Engineer: What surface of the target does this binder cover?

Analyst: It covers a patch of loops and neighbouring helices on ClpS, the ATP-dependent Clp protease adapter protein from Corynebacterium diphtheriae. Every structure and outcome here is a computed prediction, with no experiment behind it.

Engineer: The target sequence is: MYGATNDVNALGVVLSSSMATPSLDEEMAVEVASSENLPWMCIVWDDPVNLMSYVTYVFQTILGYSKKRATELMMQVHTEGKAVVSSGERDKVEADVKKLHTAGLWATMQQGG

The binder is an antibody Fv, numbered sequentially along each chain, and starts as: VH: QVQLQESGPGLVKPSETLSLTCTVSGFSVSTGFKHWVRQAPGKGLEWLGVILPLEITFYNTPFTSRLTISVDTSKNQFSLKLSSVTAADTAVYYCARYPSGEKPHWGQGTLVTVSS VL: EIVLTQSPDFQSVTPKEKVTITCRASQSVFRRLHWYQQKPDQSPKLLIKHASTLESGIPSRFSGSGSGTDFTLTINSLEAEDAATYYCQQMYDVPVTFGQGTKLEIK

Here is the predicted structure of the unmutated complex.
């Protein structure tokens, strides 16, 4: 079970956007376009009032994890302050963040590798 | 500014249903973790249950057969119903909301007396 | 169910003294332990969250420490306004539980 208030009050809950660098040297146009597709990450942040059973439930039902994997991610959030709980294309990760917000979890997204 | 206010009858007869409403302002009632806590006169705090986003509920074990917590989004309220009350249910009842990343907000509490 | 046991149940204290209240959990709650102050006829007020983080607006004479099963609330120089009942609360697992309370009075 978990609390709802996050210990991390530096709430620079900041959507960090770090597009791939467009460093151009010769045949780089294709590779620059490829690096602009670097995966996005969905990050769930610890909230001291988040209930452990609820966070585990959300990871299972909303993100589709097994109970074992959902429990591992939940424990990472509670012991390390955050966890990357999904990654992939921008639209997928944005949808995951919105679902997690609807479930009441503190979530952000960030591009990068 | 977030405010929570409990309302409901101050006197309930034994065996009837205790019904309380918490009116929330400053936030949508569909957000946050919405708790009910009670305190018998001269006693400590006792957690009753919580309704979470997606209307998922957890109830304290002694109350699982008698307690219902619900949300009414049209009125920005969440509610408590406790059936089959006895004198042991006499207490001050608090509603509380725990938002992410911010301090919890508590109502003022309302005394409910169970008496014939 | 995680039982929280506070000590002492009651303490009469002289102003300016240091007060220590302990809370022991029946199993580890990591740092998911919070401290509340309740004055007569008032709702509980959060003092310390996540074992040791002082809530905004709370005087710095209050501090918290501990992790796992053993936690301490300290009032470094007691003020008259600190007369109240203090509760620890765990938010690690349902059911959410409180300690039995520690009542502080001023001599």

Where do its chains sit?

Analyst: Both meet at the target loop running from D46 to L51. The heavy chain also covers target Y54, Y57 and A103, while the light chain reaches target M52, M75, H78 and T79. Light R32 forms a salt bridge with target D46. Each mutant is compared with the current lead, initially this design.

Engineer: What does light V94L do in CDR-L3?

Analyst: The modelled interface deteriorates. Valine rests against target L51, whereas the leucine mutant has no reliably placed complex. The longer side chain may not fit, but there are no dependable new contacts to confirm that.

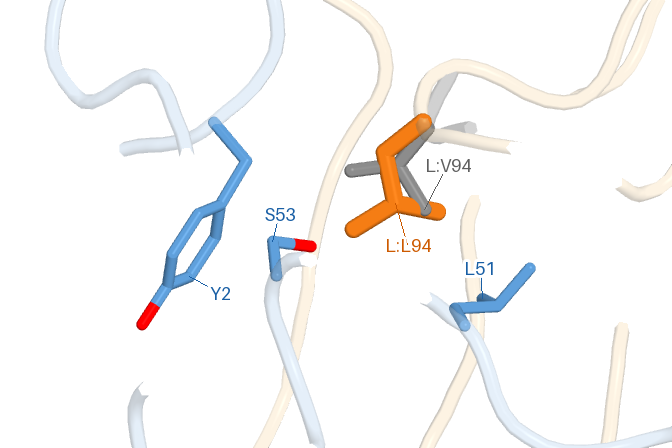
Light V94L near target L51 and S53, with the old binder laid onto the new pose, the old side chain gray, the new one orange and target residues blue. Dashes in these pictures mark polar contacts in a single prediction; a bond that most other predictions lack is treated as absent in the text.

Engineer: And heavy S100T, in CDR-H3?

Analyst: The modelled interaction is about as strong as before. Serine hydrogen-bonds to target D47; threonine instead bonds to the backbone of target G104 and touches target W106. Other contacts come and go, including a lost hydrogen bond from light R32 to target H78. It looks like an even trade, and the swap is not kept.

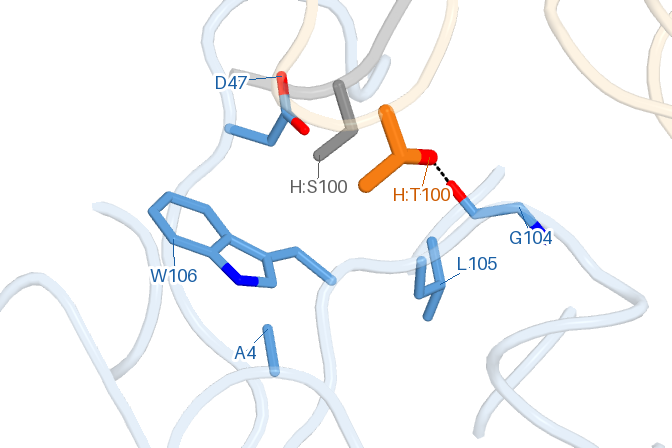
Heavy S100T with target D47, G104, L105 and W106.

Engineer: How does light M91I fare in CDR-L3?

Analyst: It weakens the modelled interaction. Methionine lies against target V49, and with isoleucine the binder's placement becomes uncertain. Branching close to the backbone may be awkward where a flexible chain fits.

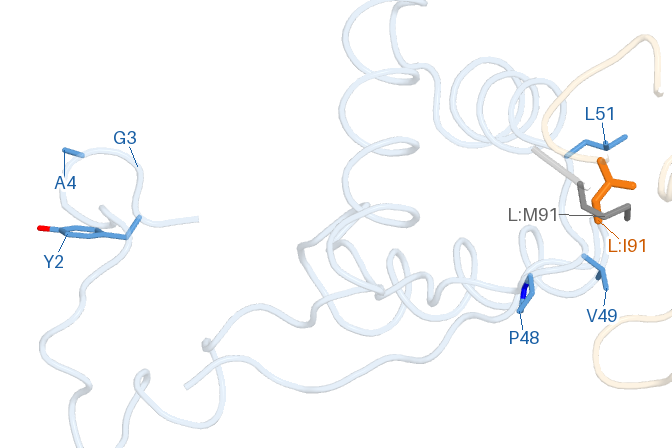
Light M91I beside target P48, V49 and L51.

Engineer: What about light M91N?

Analyst: The modelled interface holds level. Asparagine gives up the contact with target V49 but hydrogen-bonds to the backbone of target P48, and light R31 gains a salt bridge to target D46. An unbranched start to the side chain may matter more here than hydrophobicity. Methionine stays.

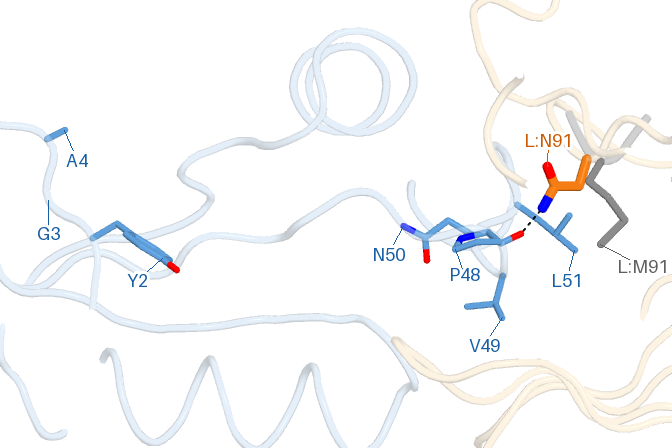
Light M91N alongside target P48, V49, N50 and L51.

Engineer: Next door, what comes of light Y92W?

Analyst: There is little change in the modelled interaction. Tyrosine touches target M52; tryptophan keeps that contact, adds a backbone hydrogen bond there and reaches target M75 and H78. However, the binder shifts, and heavy F33 and L54 lose target N50 and A103 respectively, which may cancel the benefit of the larger ring. The swap is set aside.

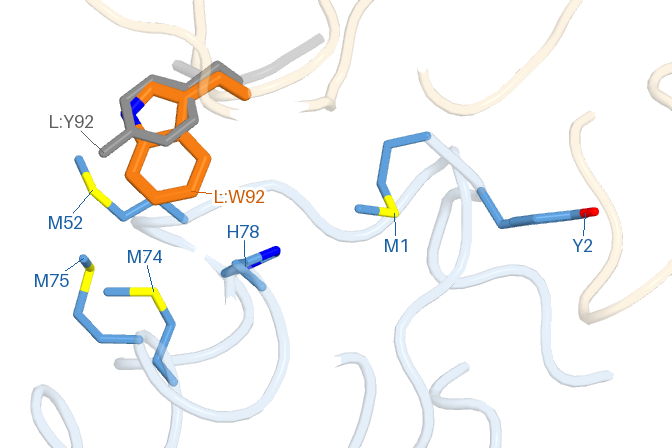
Light Y92W among target M52, M75 and H78.

Engineer: And light F30Y in CDR-L1?

Analyst: It leaves the modelled interface about as good as it was. Either ring lies against target M75 and T79, suggesting that the hydroxyl adds little. CDR-H3 picks up contacts near the target's N-terminus while light R32 loses some of its own. The starting design remains the current lead.

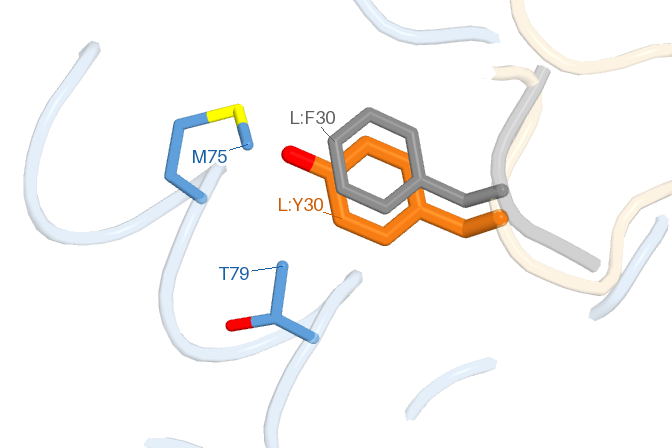
Light F30Y next to target M75 and T79.

Engineer: What happens with light V94M?

Analyst: The modelled interaction gets weaker. Valine's contact with target L51 gives way to an uncertain arrangement of the complex. Leucine and methionine are both hydrophobic and both longer than valine, so this position seems to prefer a compact side chain.

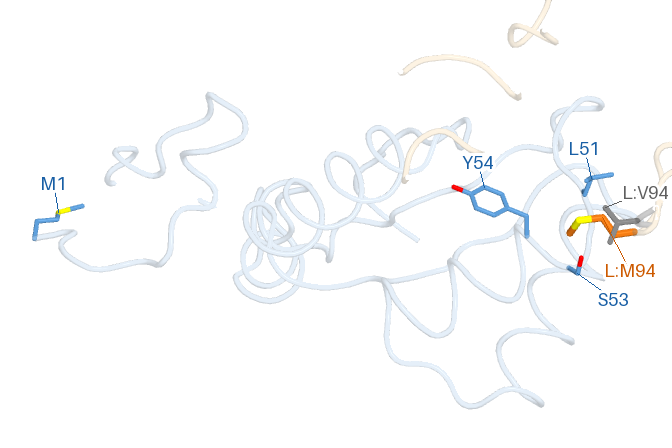
Light V94M with target L51, S53 and Y54.

Engineer: In CDR-H2, what does heavy P53S do?

Analyst: This mutant's modelled interface deteriorates. Proline sits against target A103, and its backbone hydrogen-bonds to target Y54. Serine yields no trustworthy placement, perhaps because it removes both nonpolar surface and a restraint on the loop.

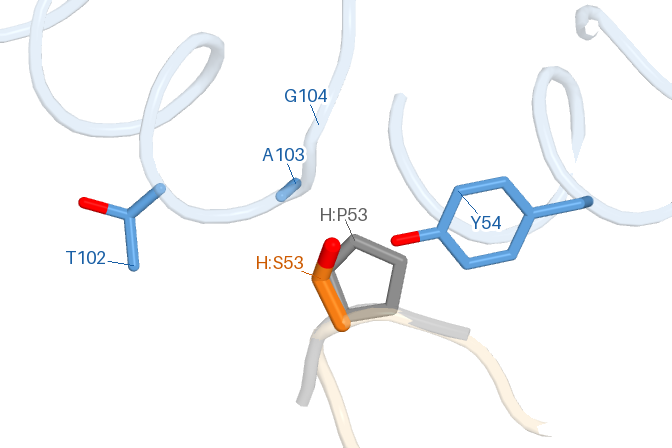
Heavy P53S near target Y54, T102, A103 and G104.

Engineer: And heavy P53F?

Analyst: The modelled interaction weakens here too, with no dependable picture of the contacts at target Y54 and A103. Since neither a small polar residue nor a large hydrophobic one substitutes, proline's compact, rigid shape is probably what suits the site.

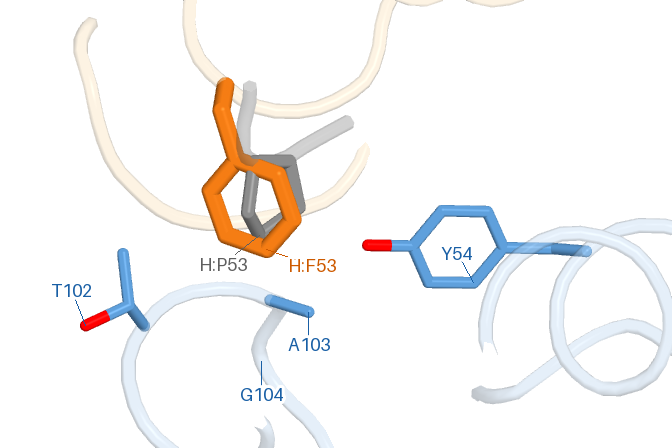
Heavy P53F beside target Y54, T102, A103 and G104.

Engineer: How does heavy P99A turn out in CDR-H3?

Analyst: The modelled interface improves greatly, and this mutant becomes the current lead. Proline and alanine both only graze target V49, and the gain elsewhere is light D93 touching target M52. Those contacts do not explain so large an effect. Removing proline may let the loop settle more comfortably.

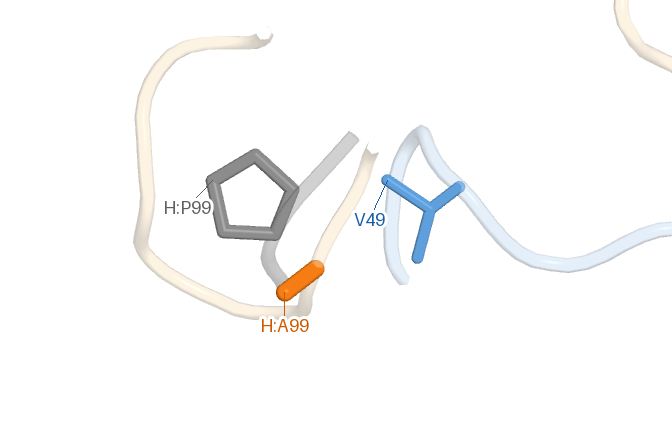
Heavy P99A with target V49.

Engineer: On that background, what about heavy S100V?

Analyst: The modelled interaction gets stronger. Serine's hydrogen bond to target D47 goes, but valine nestles against target D47, L105 and W106, and the backbone of heavy G101 bonds to that aspartate. Nonpolar surface appears to suit this spot. The similarly shaped threonine is neutral, though it carries a hydroxyl and has heavy P99 beside it. Valine joins the current lead.

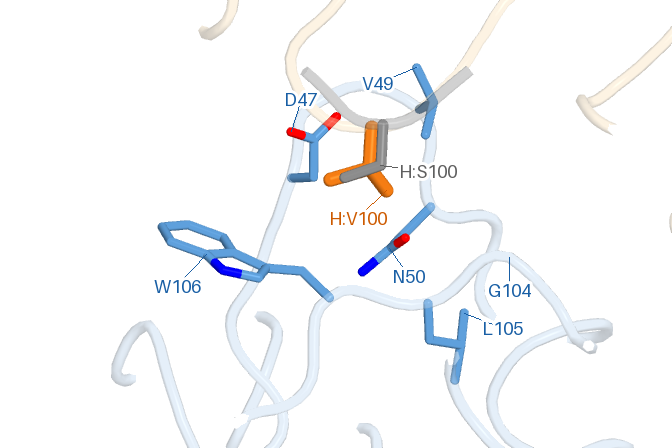
Heavy S100V among target D47, L105 and W106.

Engineer: What does the framework swap light K49Y do?

Analyst: The modelled interface is essentially no better or worse. Lysine has no consistent partner on the target, while tyrosine reaches target P48. Among other rearrangements, heavy V100 loses target W106 and heavy G101 loses its bond to target D47, possibly offsetting the gain. Lysine stays.

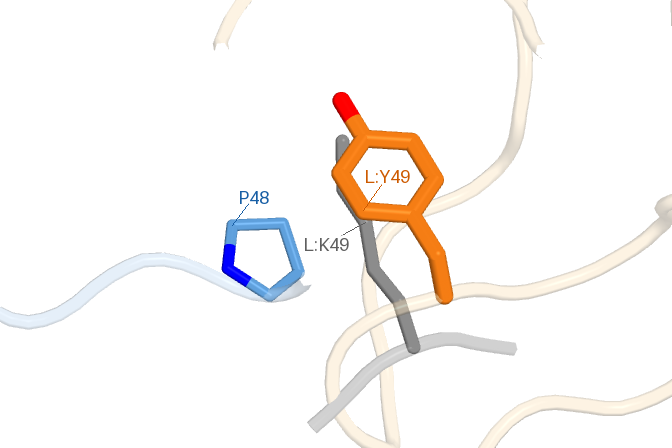
Light K49Y next to target P48.

Engineer: And heavy L52S in CDR-H2?

Analyst: It improves the modelled interface. Leucine simply leans on target Y54; serine keeps touching it and adds a hydrogen bond, while the bond from the heavy P53 backbone disappears. Some other contacts go too, but heavy F33 gains target N50, heavy L54 gains target T102, and light V96 gains target L51. A small polar residue may satisfy the tyrosine's hydroxyl while letting neighbours approach. The swap is carried forward.

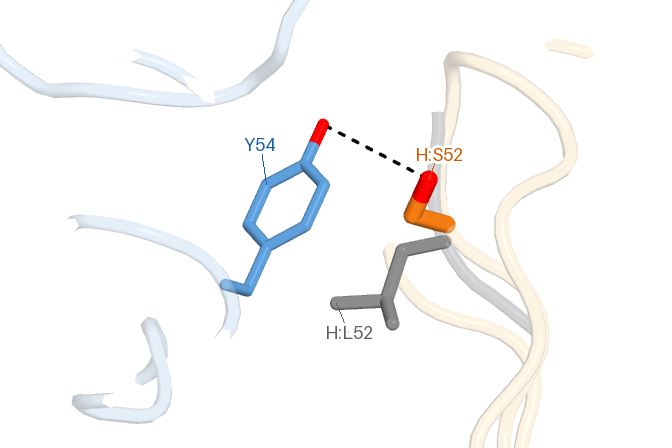
Heavy L52S beside target Y54.

Engineer: What comes of light H34W in CDR-L1?

Analyst: The strength of the modelled interaction hardly moves. Both side chains touch target P48 and hydrogen-bond to its backbone. Tryptophan also reaches target V49, and light D93 meets target S53, but these additions apparently count for little. Histidine stays.

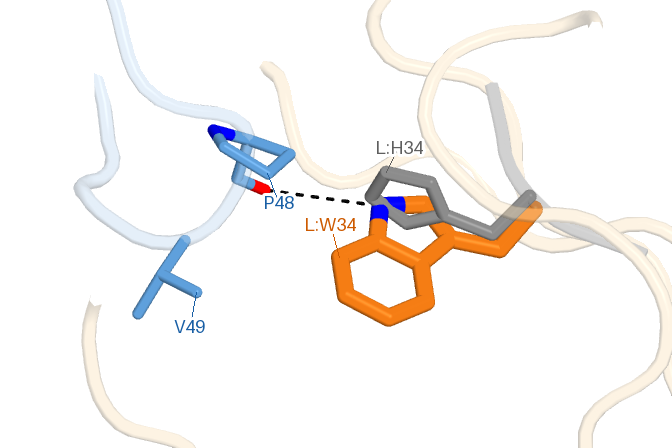
Light H34W with target P48 and V49.

Engineer: Which design ranks highest overall?

Analyst: The one carrying heavy L52S/P99A/S100V, with the light chain unchanged. Its modelled interface is confidently placed and far better than the starting one. Its sequence is: VH: QVQLQESGPGLVKPSETLSLTCTVSGFSVSTGFKHWVRQAPGKGLEWLGVISPLEITFYNTPFTSRLTISVDTSKNQFSLKLSSVTAADTAVYYCARYAVGEKPHWGQGTLVTVSS VL: EIVLTQSPDFQSVTPKEKVTITCRASQSVFRRLHWYQQKPDQSPKLLIKHASTLESGIPSRFSGSGSGTDFTLTINSLEAEDAATYYCQQMYDVPVTFGQGTKLEIK

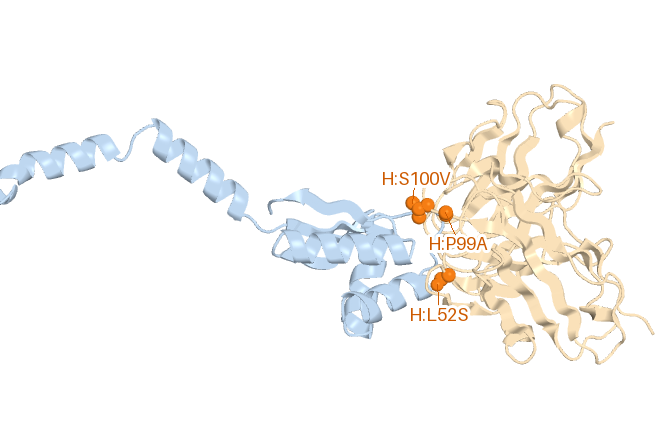
The whole final complex, with the target pale blue, the binder pale orange and the side chains of heavy L52S/P99A/S100V as orange spheres.

Engineer: So what does this target want from a binder?

Analyst: The predictions favor surrounding the target's D46 to L51 loop with mixed chemistry. Light R32 supplies a positive charge for target D46, and light H34 a hydrogen bond to the backbone of target P48. Heavy F33, heavy Y98 and light M91 cover target V49, while compact light V94 and V96 meet target L51. Aromatic rings at light 30 and 92 cover the target surface around M52, M75, H78 and T79.

On the heavy chain, they favor a small hydrogen-bonding residue at 52 for target Y54, proline at 53 against target A103, alanine over proline at 99, and valine at 100 beside target W106. They disfavor leucine or methionine at light 94, isoleucine at light 91, and serine or phenylalanine at heavy 53. Enlarging the rings at light 30, 34 or 92 brings no clear predicted gain.